The target is the molybdopterin synthase sulfur carrier subunit from Planctomycetota.

Target sequence: MQVKVLLFAAAKEAAGCDSISVEVPDDASAGEVADALAGVLPSIVDLMPSCRLAIDNEYVGRDTIVSAGHEIALIPPVSGG

Starting nanobody, numbered sequentially: QVQLVESGGGSAQPGGSLRLSCAVSGSLSDIYIMGWFRQAPGKQRELVARIDSGGVVLNYADSVKGRFTISRDNGWNTVYLQSNSLKPEDSAVYYCNVYDYDPAELLIRIYWGQGTQVTVSS

Modelled complex:
Amino acid sequence: MQVKVLLFAAAKEAAGCDSISVEVPDDASAGEVADALAGVLPSIVDLMPSCRLAIDNEYVGRDTIVSAGHEIALIPPVSGG
Amino acid sequence: QVQLVESGGGSAQPGGSLRLSCAVSGSLSDIYIMGWFRQAPGKQRELVARIDSGGVVLNYADSVKGRFTISRDNGWNTVYLQSNSLKPEDSAVYYCNVYDYDPAELLIRIYWGQGTQVTVSS
Repeated sequence: MQVKVLLFAAAKEAAGCDSISVEVPDDASAGEVADALAGVLPSIVDLMPSCRLAIDNEYVGRDTIVSAGHEIALIPPVSGG
Repeated sequence: QVQLVESGGGSAQPGGSLRLSCAVSGSLSDIYIMGWFRQAPGKQRELVARIDSGGVVLNYADSVKGRFTISRDNGWNTVYLQSNSLKPEDSAVYYCNVYDYDPAELLIRIYWGQGTQVTVSS
């Protein structure tokens, strides 16, 4: 199945695009999808540990199983300054 | 289509060595990462080592540093894991994987092998 990762703010700027899809086997976790993104995009790897993952506007843990049709938002931290 | 086939697993004595191989068939893009993971019974799957498409080692798990070496054959899509100074805690199913990125489609594909068992006597 394909899972779309939506990229915002610093993540969008680092990746140079607003979304990237990941083709995963069924029952893949959100963390597995995020790790694949960081593995192939060195511009985003330093940012990734600070990012949160969200599905349907709710933050999810890395162990959360993704379903077909889900879109995962990669949300970088809000700069306090 | 891409397929991964692991080999080289088996039994070893403590202090022994095994060389794991992962043959990759099919077409990969210019941007991909190959790696080895392992999973012991009752434990979570853990990263062992990663290497990029240019042959640069990206990282090793702390538990294998100085004992394991990841490498690849540049003329053939094969990645190796040389596993030296084996310990009983290294016993696990070892999986090869590839993250393959197609920037024209903005698409990452993930491929896994079926795994090869490594058993180190206690």

All structures and binding changes here were predicted by computation, not measured.

The first mutant changed the binder's I to F at position 31 in CDR1, and Y to F at position 99 and L to K at position 106 in CDR3. I31 had touched target V40, and Y99 target A36. L106 had rested against target C17 and I20, with a backbone hydrogen bond to S21. The edits were predicted to destabilize the complex, and the mutant could not be placed reliably. Lysine may suit that nonpolar patch poorly, but its effect was not isolated.

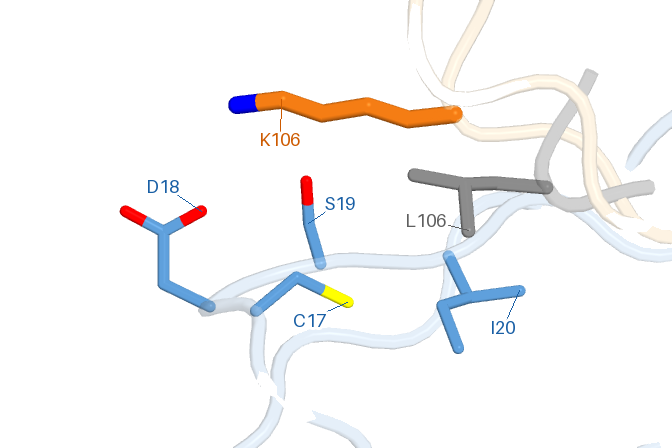
L to K at position 106 near target C17, S19 and I20, with the old side chain gray, the new one orange and target residues blue. Here and below, any dashes link polar atoms that lie close in one sampled model; some don't hold up in repeat predictions, and the text doesn't count them.

Next came L to I at position 58, a CDR2 residue with no consistent target contact. This mutant was classed as affinity-neutral in the prediction and was not kept. The isoleucine also stayed clear of the target, which probably explains the indifference.

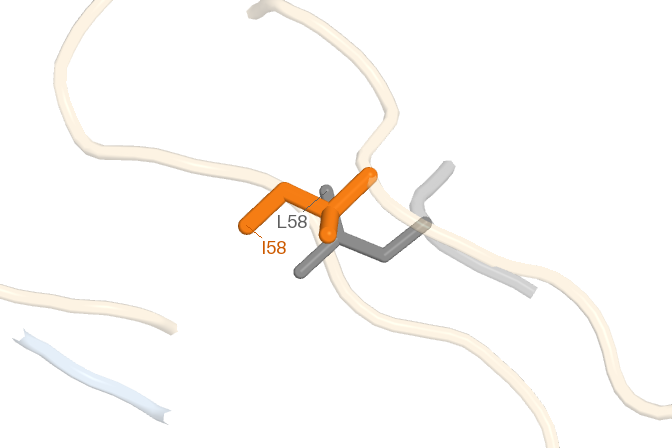
L to I at position 58, with no target residue close enough to draw.

Three CDR3 edits followed: D to P at position 100, L to P at position 106 and I to Q at position 110. D100 had no regular contact, L106 lay against target C17 and I20, and I110 touched target V22 and A36 while its backbone bonded to E23. In the model, the combination seemed highly unfavorable to binding. No dependable pose emerged. Proline at 100 may have distorted the loop, or glutamine may have weakened a hydrophobic contact.

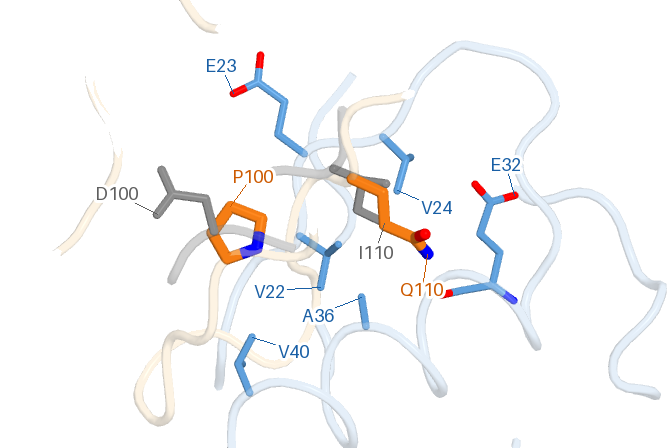
I to Q at position 110 and D to P at position 100, overlaid on the baseline pose with target V22, E23, A36 and V40.

Another mutant combined I to L at position 31, Y to F at position 101 and L to I at position 107. On the target, these residues had met V40 (from I31), I20, V40 and L41 (from Y101), and Q2, S21 and V22 (from L107). It was predicted to bind worse, and its placement was uncertain. All three edits preserved hydrophobic character, so shape or the lost hydroxyl may have mattered.

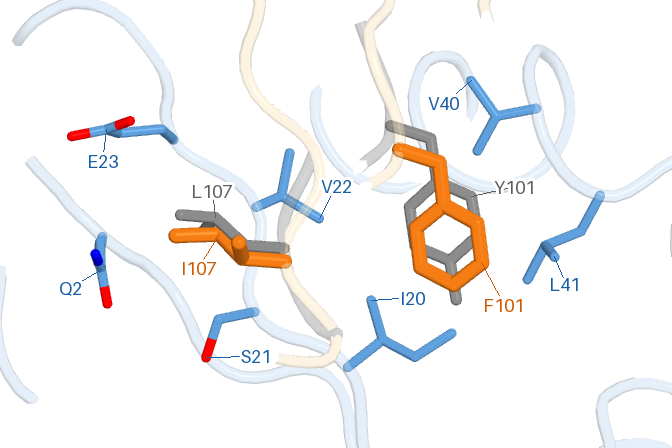
L to I at position 107 and Y to F at position 101, near target Q2, I20, S21, V40 and L41.

Two tyrosines were then edited together, Y to F at position 99 and Y to S at position 101. The first had touched target A36, and the second target I20, V40 and L41. The computed outcome was a strongly destabilized complex with no settled geometry. Serine cannot cover that hydrophobic cluster as a ring can, though the edit at 99 may also have contributed.

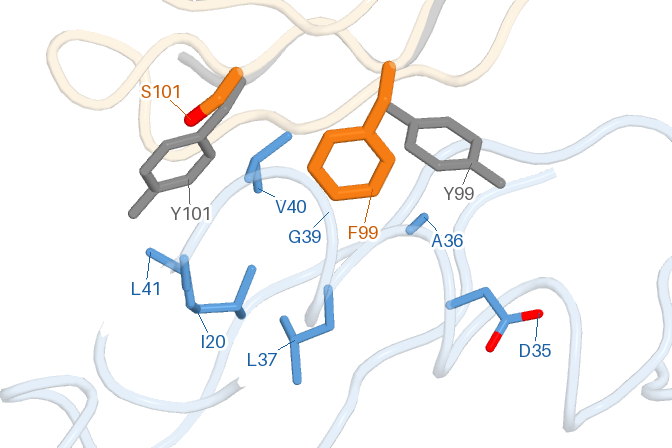
Y to F at position 99 and Y to S at position 101, overlaid on the baseline pose with target I20, A36, V40 and L41.

The next pair was L to V at position 107, which had contacted target Q2, S21 and V22, and I to Q at position 110, beside target V22 and A36. The predicted classification was affinity-reducing, with no trustworthy pose. One side chain became shorter and the other polar, so both may have given up nonpolar contact around target V22.

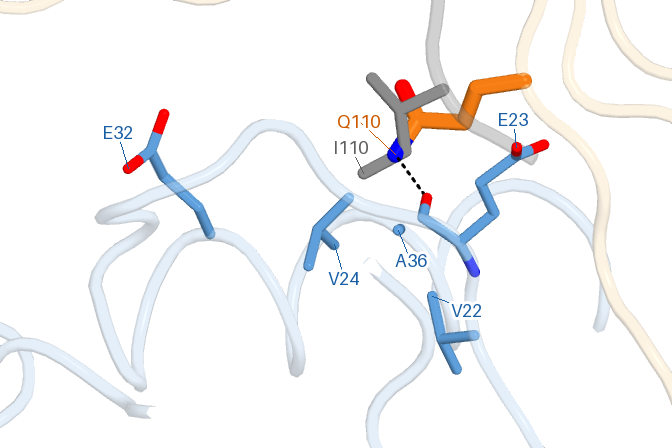
I to Q at position 110, near target V22, E23, V24 and A36.

I to Y at position 108 was tested alone. This CDR3 isoleucine had nestled among target I20, V22, A36, L37 and V40, with backbone hydrogen bonds to S21 and E23. Placed in the baseline, the edit appeared very unfavorable to predicted binding, and the complex could not be modelled with confidence. Tyrosine was probably too large for this pocket between strand and helix, and could have pried the paired backbones apart.

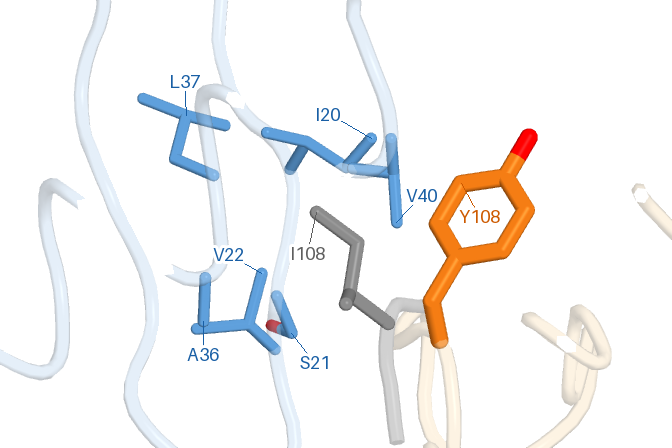
I to Y at position 108, among target I20, V22, A36, L37 and V40.

The following mutant carried I to S at position 31, I to L at position 33 and L to P at position 106. In CDR1, I31 had touched target V40, and I33 target G39 and V40. L106 had touched target C17 and I20. These edits made the binder bind better in the prediction, and all three entered the baseline.

S31 made no lasting contact, while L33 kept both of its partners. P106 left target C17 but retained I20 and the backbone bond to S21. Elsewhere, binder Y99 reached target V40, framework W112 reached target P25, and L107 lost target Q2. Proline may have stiffened CDR3 in a useful shape, although no edit can be credited individually. Its presence in an earlier losing mutant had evidently not ruled it out.

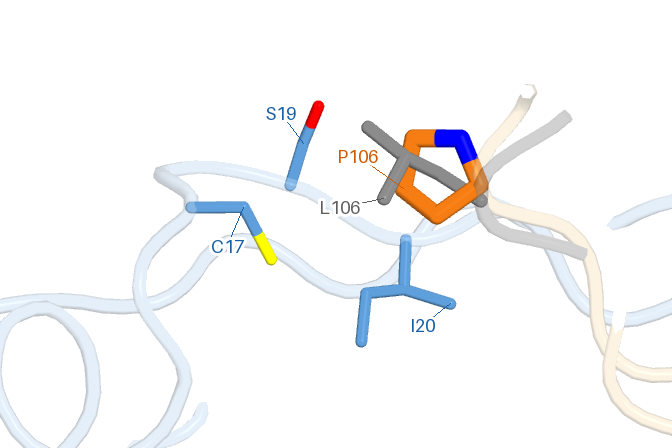
L to P at position 106, near target C17, S19 and I20.

On the new baseline came I to L at position 110. The isoleucine now touched target V22, V24 and A36, and its backbone still bonded to E23. The edit was predicted to destabilize the complex greatly, leaving no reliable pose. Leucine branches farther from the backbone and may have fitted poorly in this arrangement of the interface.

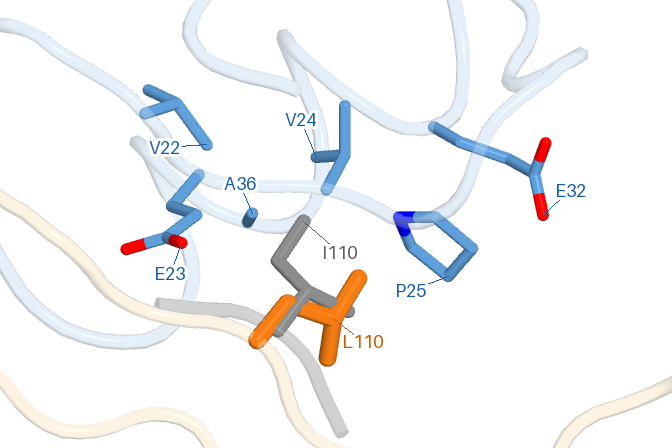
I to L at position 110, near target V22, E23, V24 and A36.

I to L at position 110 was then combined with L to I at position 28 and S to T at position 31. Neither CDR1 residue had a consistent contact, whereas I110 lay against target V22, V24 and A36. The model classed the mutant as strongly affinity-reducing and could not place it convincingly. The CDR1 edits apparently did not offset the cost of leucine in this baseline.

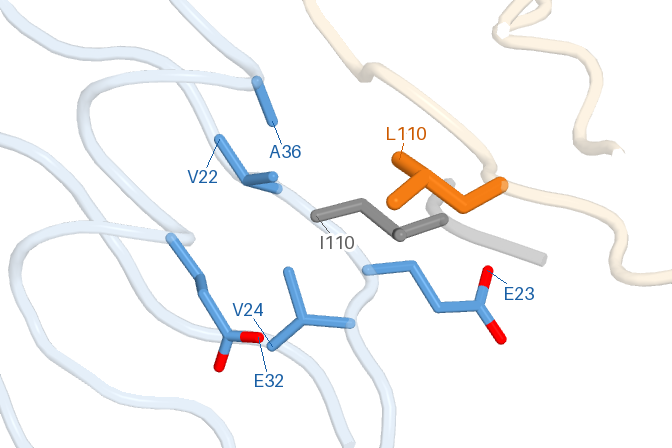
I to L at position 110, with target V22, V24, E32 and A36.

R to V at position 50 was paired with Y to S at position 99. R50, in CDR2, had only grazed target G39, while Y99 lay along target D35, A36 and V40. The pair seemed very unfavorable to computed binding, and the pose was unresolved. Losing the ring against the target helix is a plausible cause, as is losing a positive charge near an acidic surface.

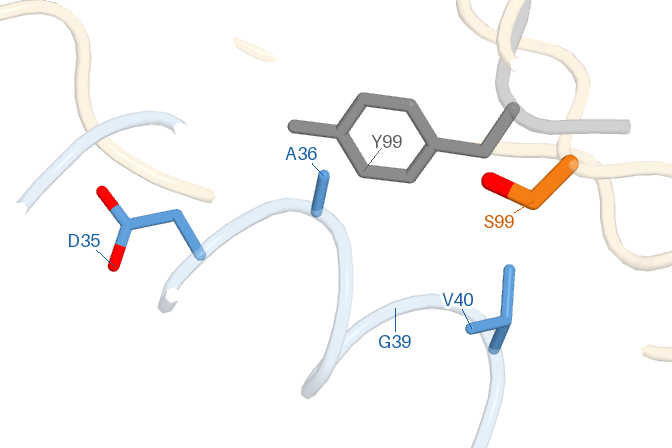
Y to S at position 99, near target D35, A36, G39 and V40.

A single edit, L to H at position 107, replaced a side chain resting on target S21 and V22. It was expected to make the binder bind much worse, and no credible pose was found. A polar ring may lie less comfortably across the target strand than leucine. The earlier mutants with isoleucine or valine here had also lost ground, though alongside other edits.

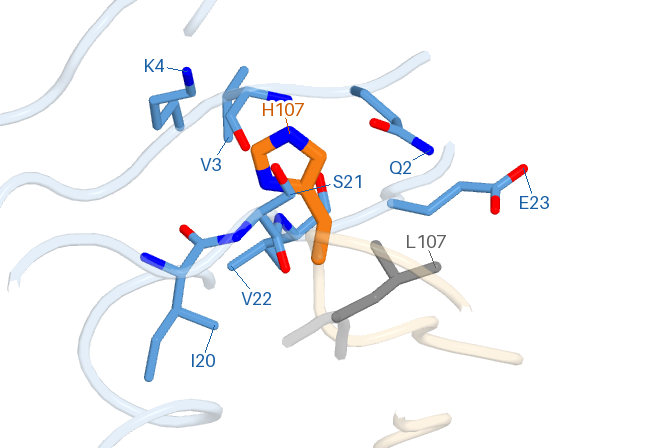
L to H at position 107, overlaid on the baseline pose with target Q2, S21, V22 and E23.

Y to W at position 101 enlarged a ring that, in this baseline, touched target V40 and L41. The edit was predicted to stabilize the complex and was carried forward. W101 contacted target I20 and V40. The broader indole probably spanned the hydrophobic gap between strand and helix better, consistent with the poor showing of the mutant with serine here.

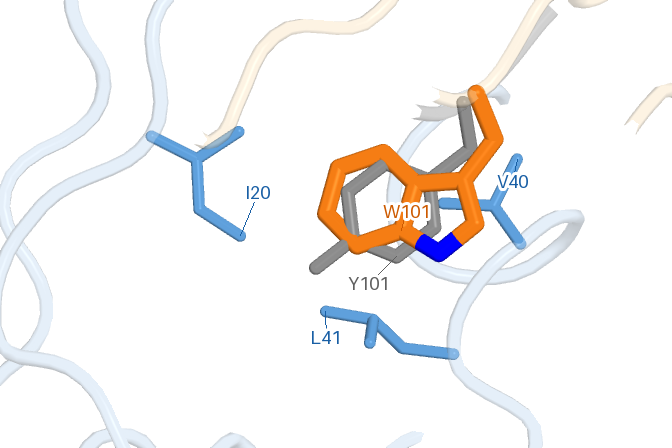
Y to W at position 101, near target I20, V40 and L41.

The next mutant made D to N at position 52, G to D at position 54 and W to Y at position 101. The two CDR2 residues had no stable contacts, and W101 had bridged target I20 and V40. Its predicted class was strongly affinity-reducing, and its position on the target was uncertain. Giving up tryptophan likely explains part of the loss, and replacing a flexible glycine may have strained CDR2.

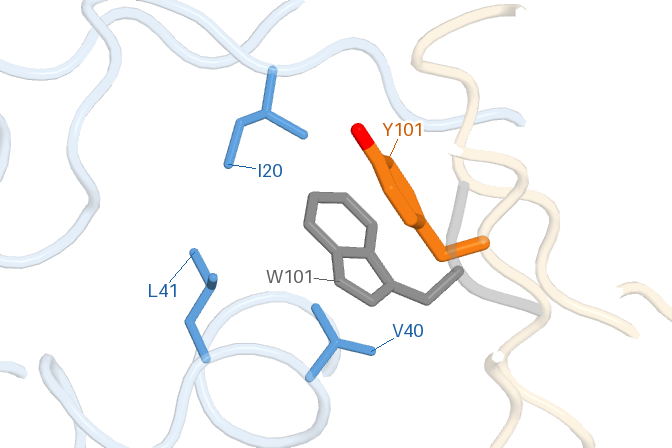
W to Y at position 101, overlaid on the baseline pose with target I20, V40 and L41.

D to T at position 100 altered a CDR3 residue that had no persistent contact with the target. In the baseline, it seemed highly unfavorable to modelled binding, and no firm pose resulted. Interface contacts do not explain this. The aspartate may help hold the loop in shape, which would also fit the loss in the mutant with proline here.

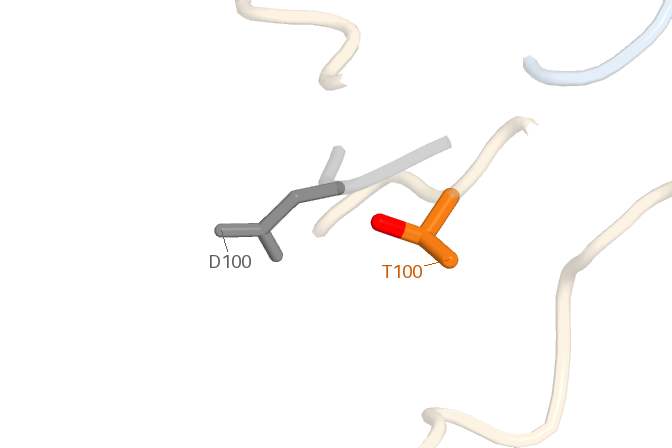
D to T at position 100, with no target residue within drawing range.

L to Y at position 33 changed the CDR1 side chain lying against target G39 and V40. The binder was predicted to bind far worse and could not be positioned with any certainty. Glycine lets a partner come close to the target backbone, so a bulky ring may have crowded a spot that accommodated isoleucine and leucine.

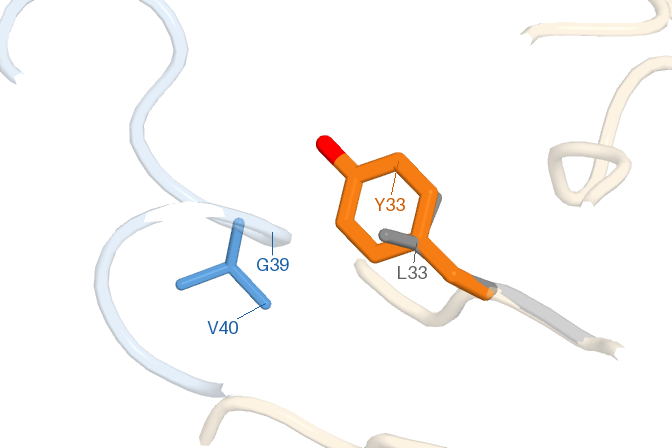
L to Y at position 33, overlaid on the baseline pose with target G39 and V40.

Another mutant joined G to D at position 54, L to I at position 58 and W to Y at position 101. Of the old residues, only W101 had regular contacts, with target I20 and V40. The computed effect was to destabilize the complex. Y101 touched target V40 and L41 but not I20, and D54 and I58 stayed off the target. A new hydrogen bond from binder Q44 to target D63 did not make up the difference. The smaller ring is the likeliest cause, given the earlier single edit at 101.

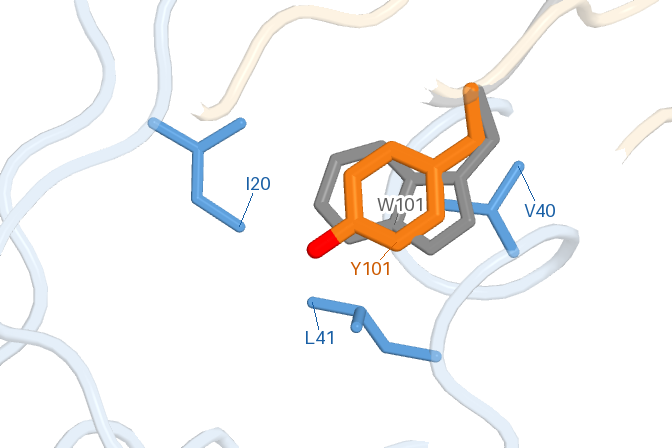
W to Y at position 101, beside target I20, V40 and L41.

D to N at position 52 was next combined with I to L at position 110. D52 had no consistent contact. I110 had touched target V22, V24, P25 and A36, with a backbone bond to E23. The mutant was classed as affinity-enhancing in the prediction and became the baseline.

N52 brushed target G39. L110 kept a backbone hydrogen bond to target E23 and lay against E23, V24 and P25, away from V22 and A36. Binder R50 formed salt bridges with target E32 and D35, and Y99 gained a hydrogen bond to target E32. Meanwhile, L33 lost target V40, and Y99 lost target G39 and V40. Removing the negative charge at 52 may have freed R50 to engage the acidic helix. Both edits had appeared in losing mutants, so the gain probably depended on their pairing or on the surrounding sequence, which now included W101.

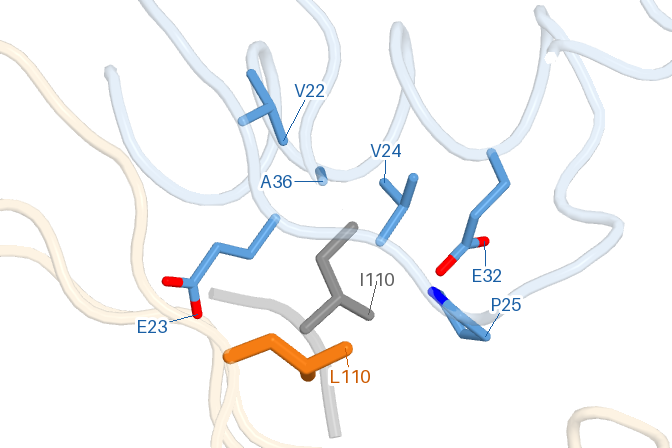
I to L at position 110, among target E23, V24, P25, E32 and A36.

L to S at position 33 was tested with L to A at position 58. L33 had rested on target G39, which L58 only skimmed. The pair seemed unfavorable to predicted binding and was not kept. S33 still touched target G39, and A58 lost contact. Binder N52 moved against G39 and S53 formed a backbone hydrogen bond with it, but both R50 salt bridges and the bond from Y99 to target E32 disappeared. The smaller side chains may have let the binder shift toward G39 at the expense of that polar network.

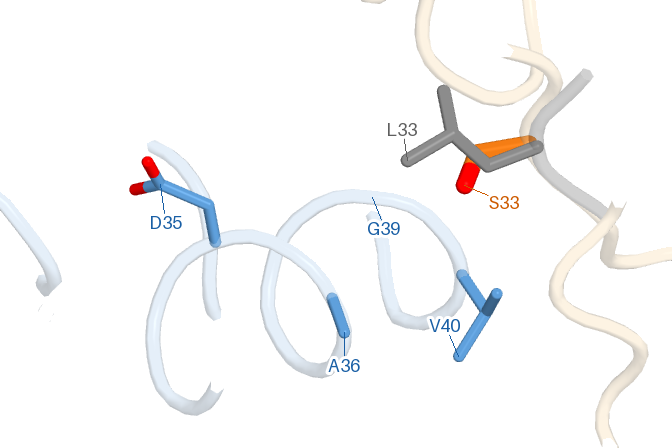
L to S at position 33, near target D35, A36, G39 and V40.

The best design overall carried I to S at position 31, I to L at position 33, D to N at position 52, Y to W at position 101, L to P at position 106 and I to L at position 110. It was predicted to bind far better than the starting nanobody, with a confidently modelled interface.

Final sequence: QVQLVESGGGSAQPGGSLRLSCAVSGSLSDSYLMGWFRQAPGKQRELVARINSGGVVLNYADSVKGRFTISRDNGWNTVYLQSNSLKPEDSAVYYCNVYDWDPAEPLIRLYWGQGTQVTVSS

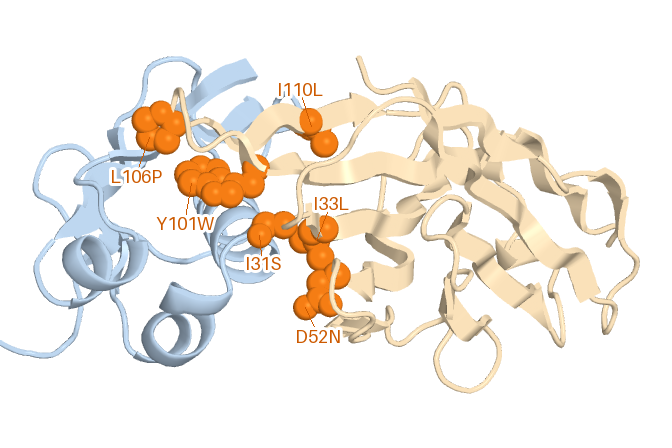
The whole final complex, with the target pale blue, the binder pale orange and side chains that differ from the start as orange spheres.

For this target, the predictions favor a CDR3 that runs alongside the target strand, with backbone hydrogen bonds from binder positions 106, 108 and 110 to target S21 and E23. At the center, I108 supplies a compact aliphatic side chain for the pocket of target I20, V22, L37 and V40. A large aromatic at 101, best as tryptophan, covers target I20, V40 and L41. P106 sits against target I20, L107 against Q2 and S21, and W112 against P25. Position 110 favors an aliphatic residue, with the choice between isoleucine and leucine depending on the rest of the binder.

Along the target helix, the predictions favor a medium-sized aliphatic residue at binder position 33 against G39, arginine at 50 to pair with E32 and D35, and tyrosine at 99 to touch A36 and hydrogen bond to E32. Neutral asparagine at 52 accompanied that network. They argue against tyrosine at 33 or 108, histidine at 107, and replacing D100 despite its lack of target contact. Serine at 33, 99 or 101 and glutamine at 110 also look best avoided, although each was tested only with other edits.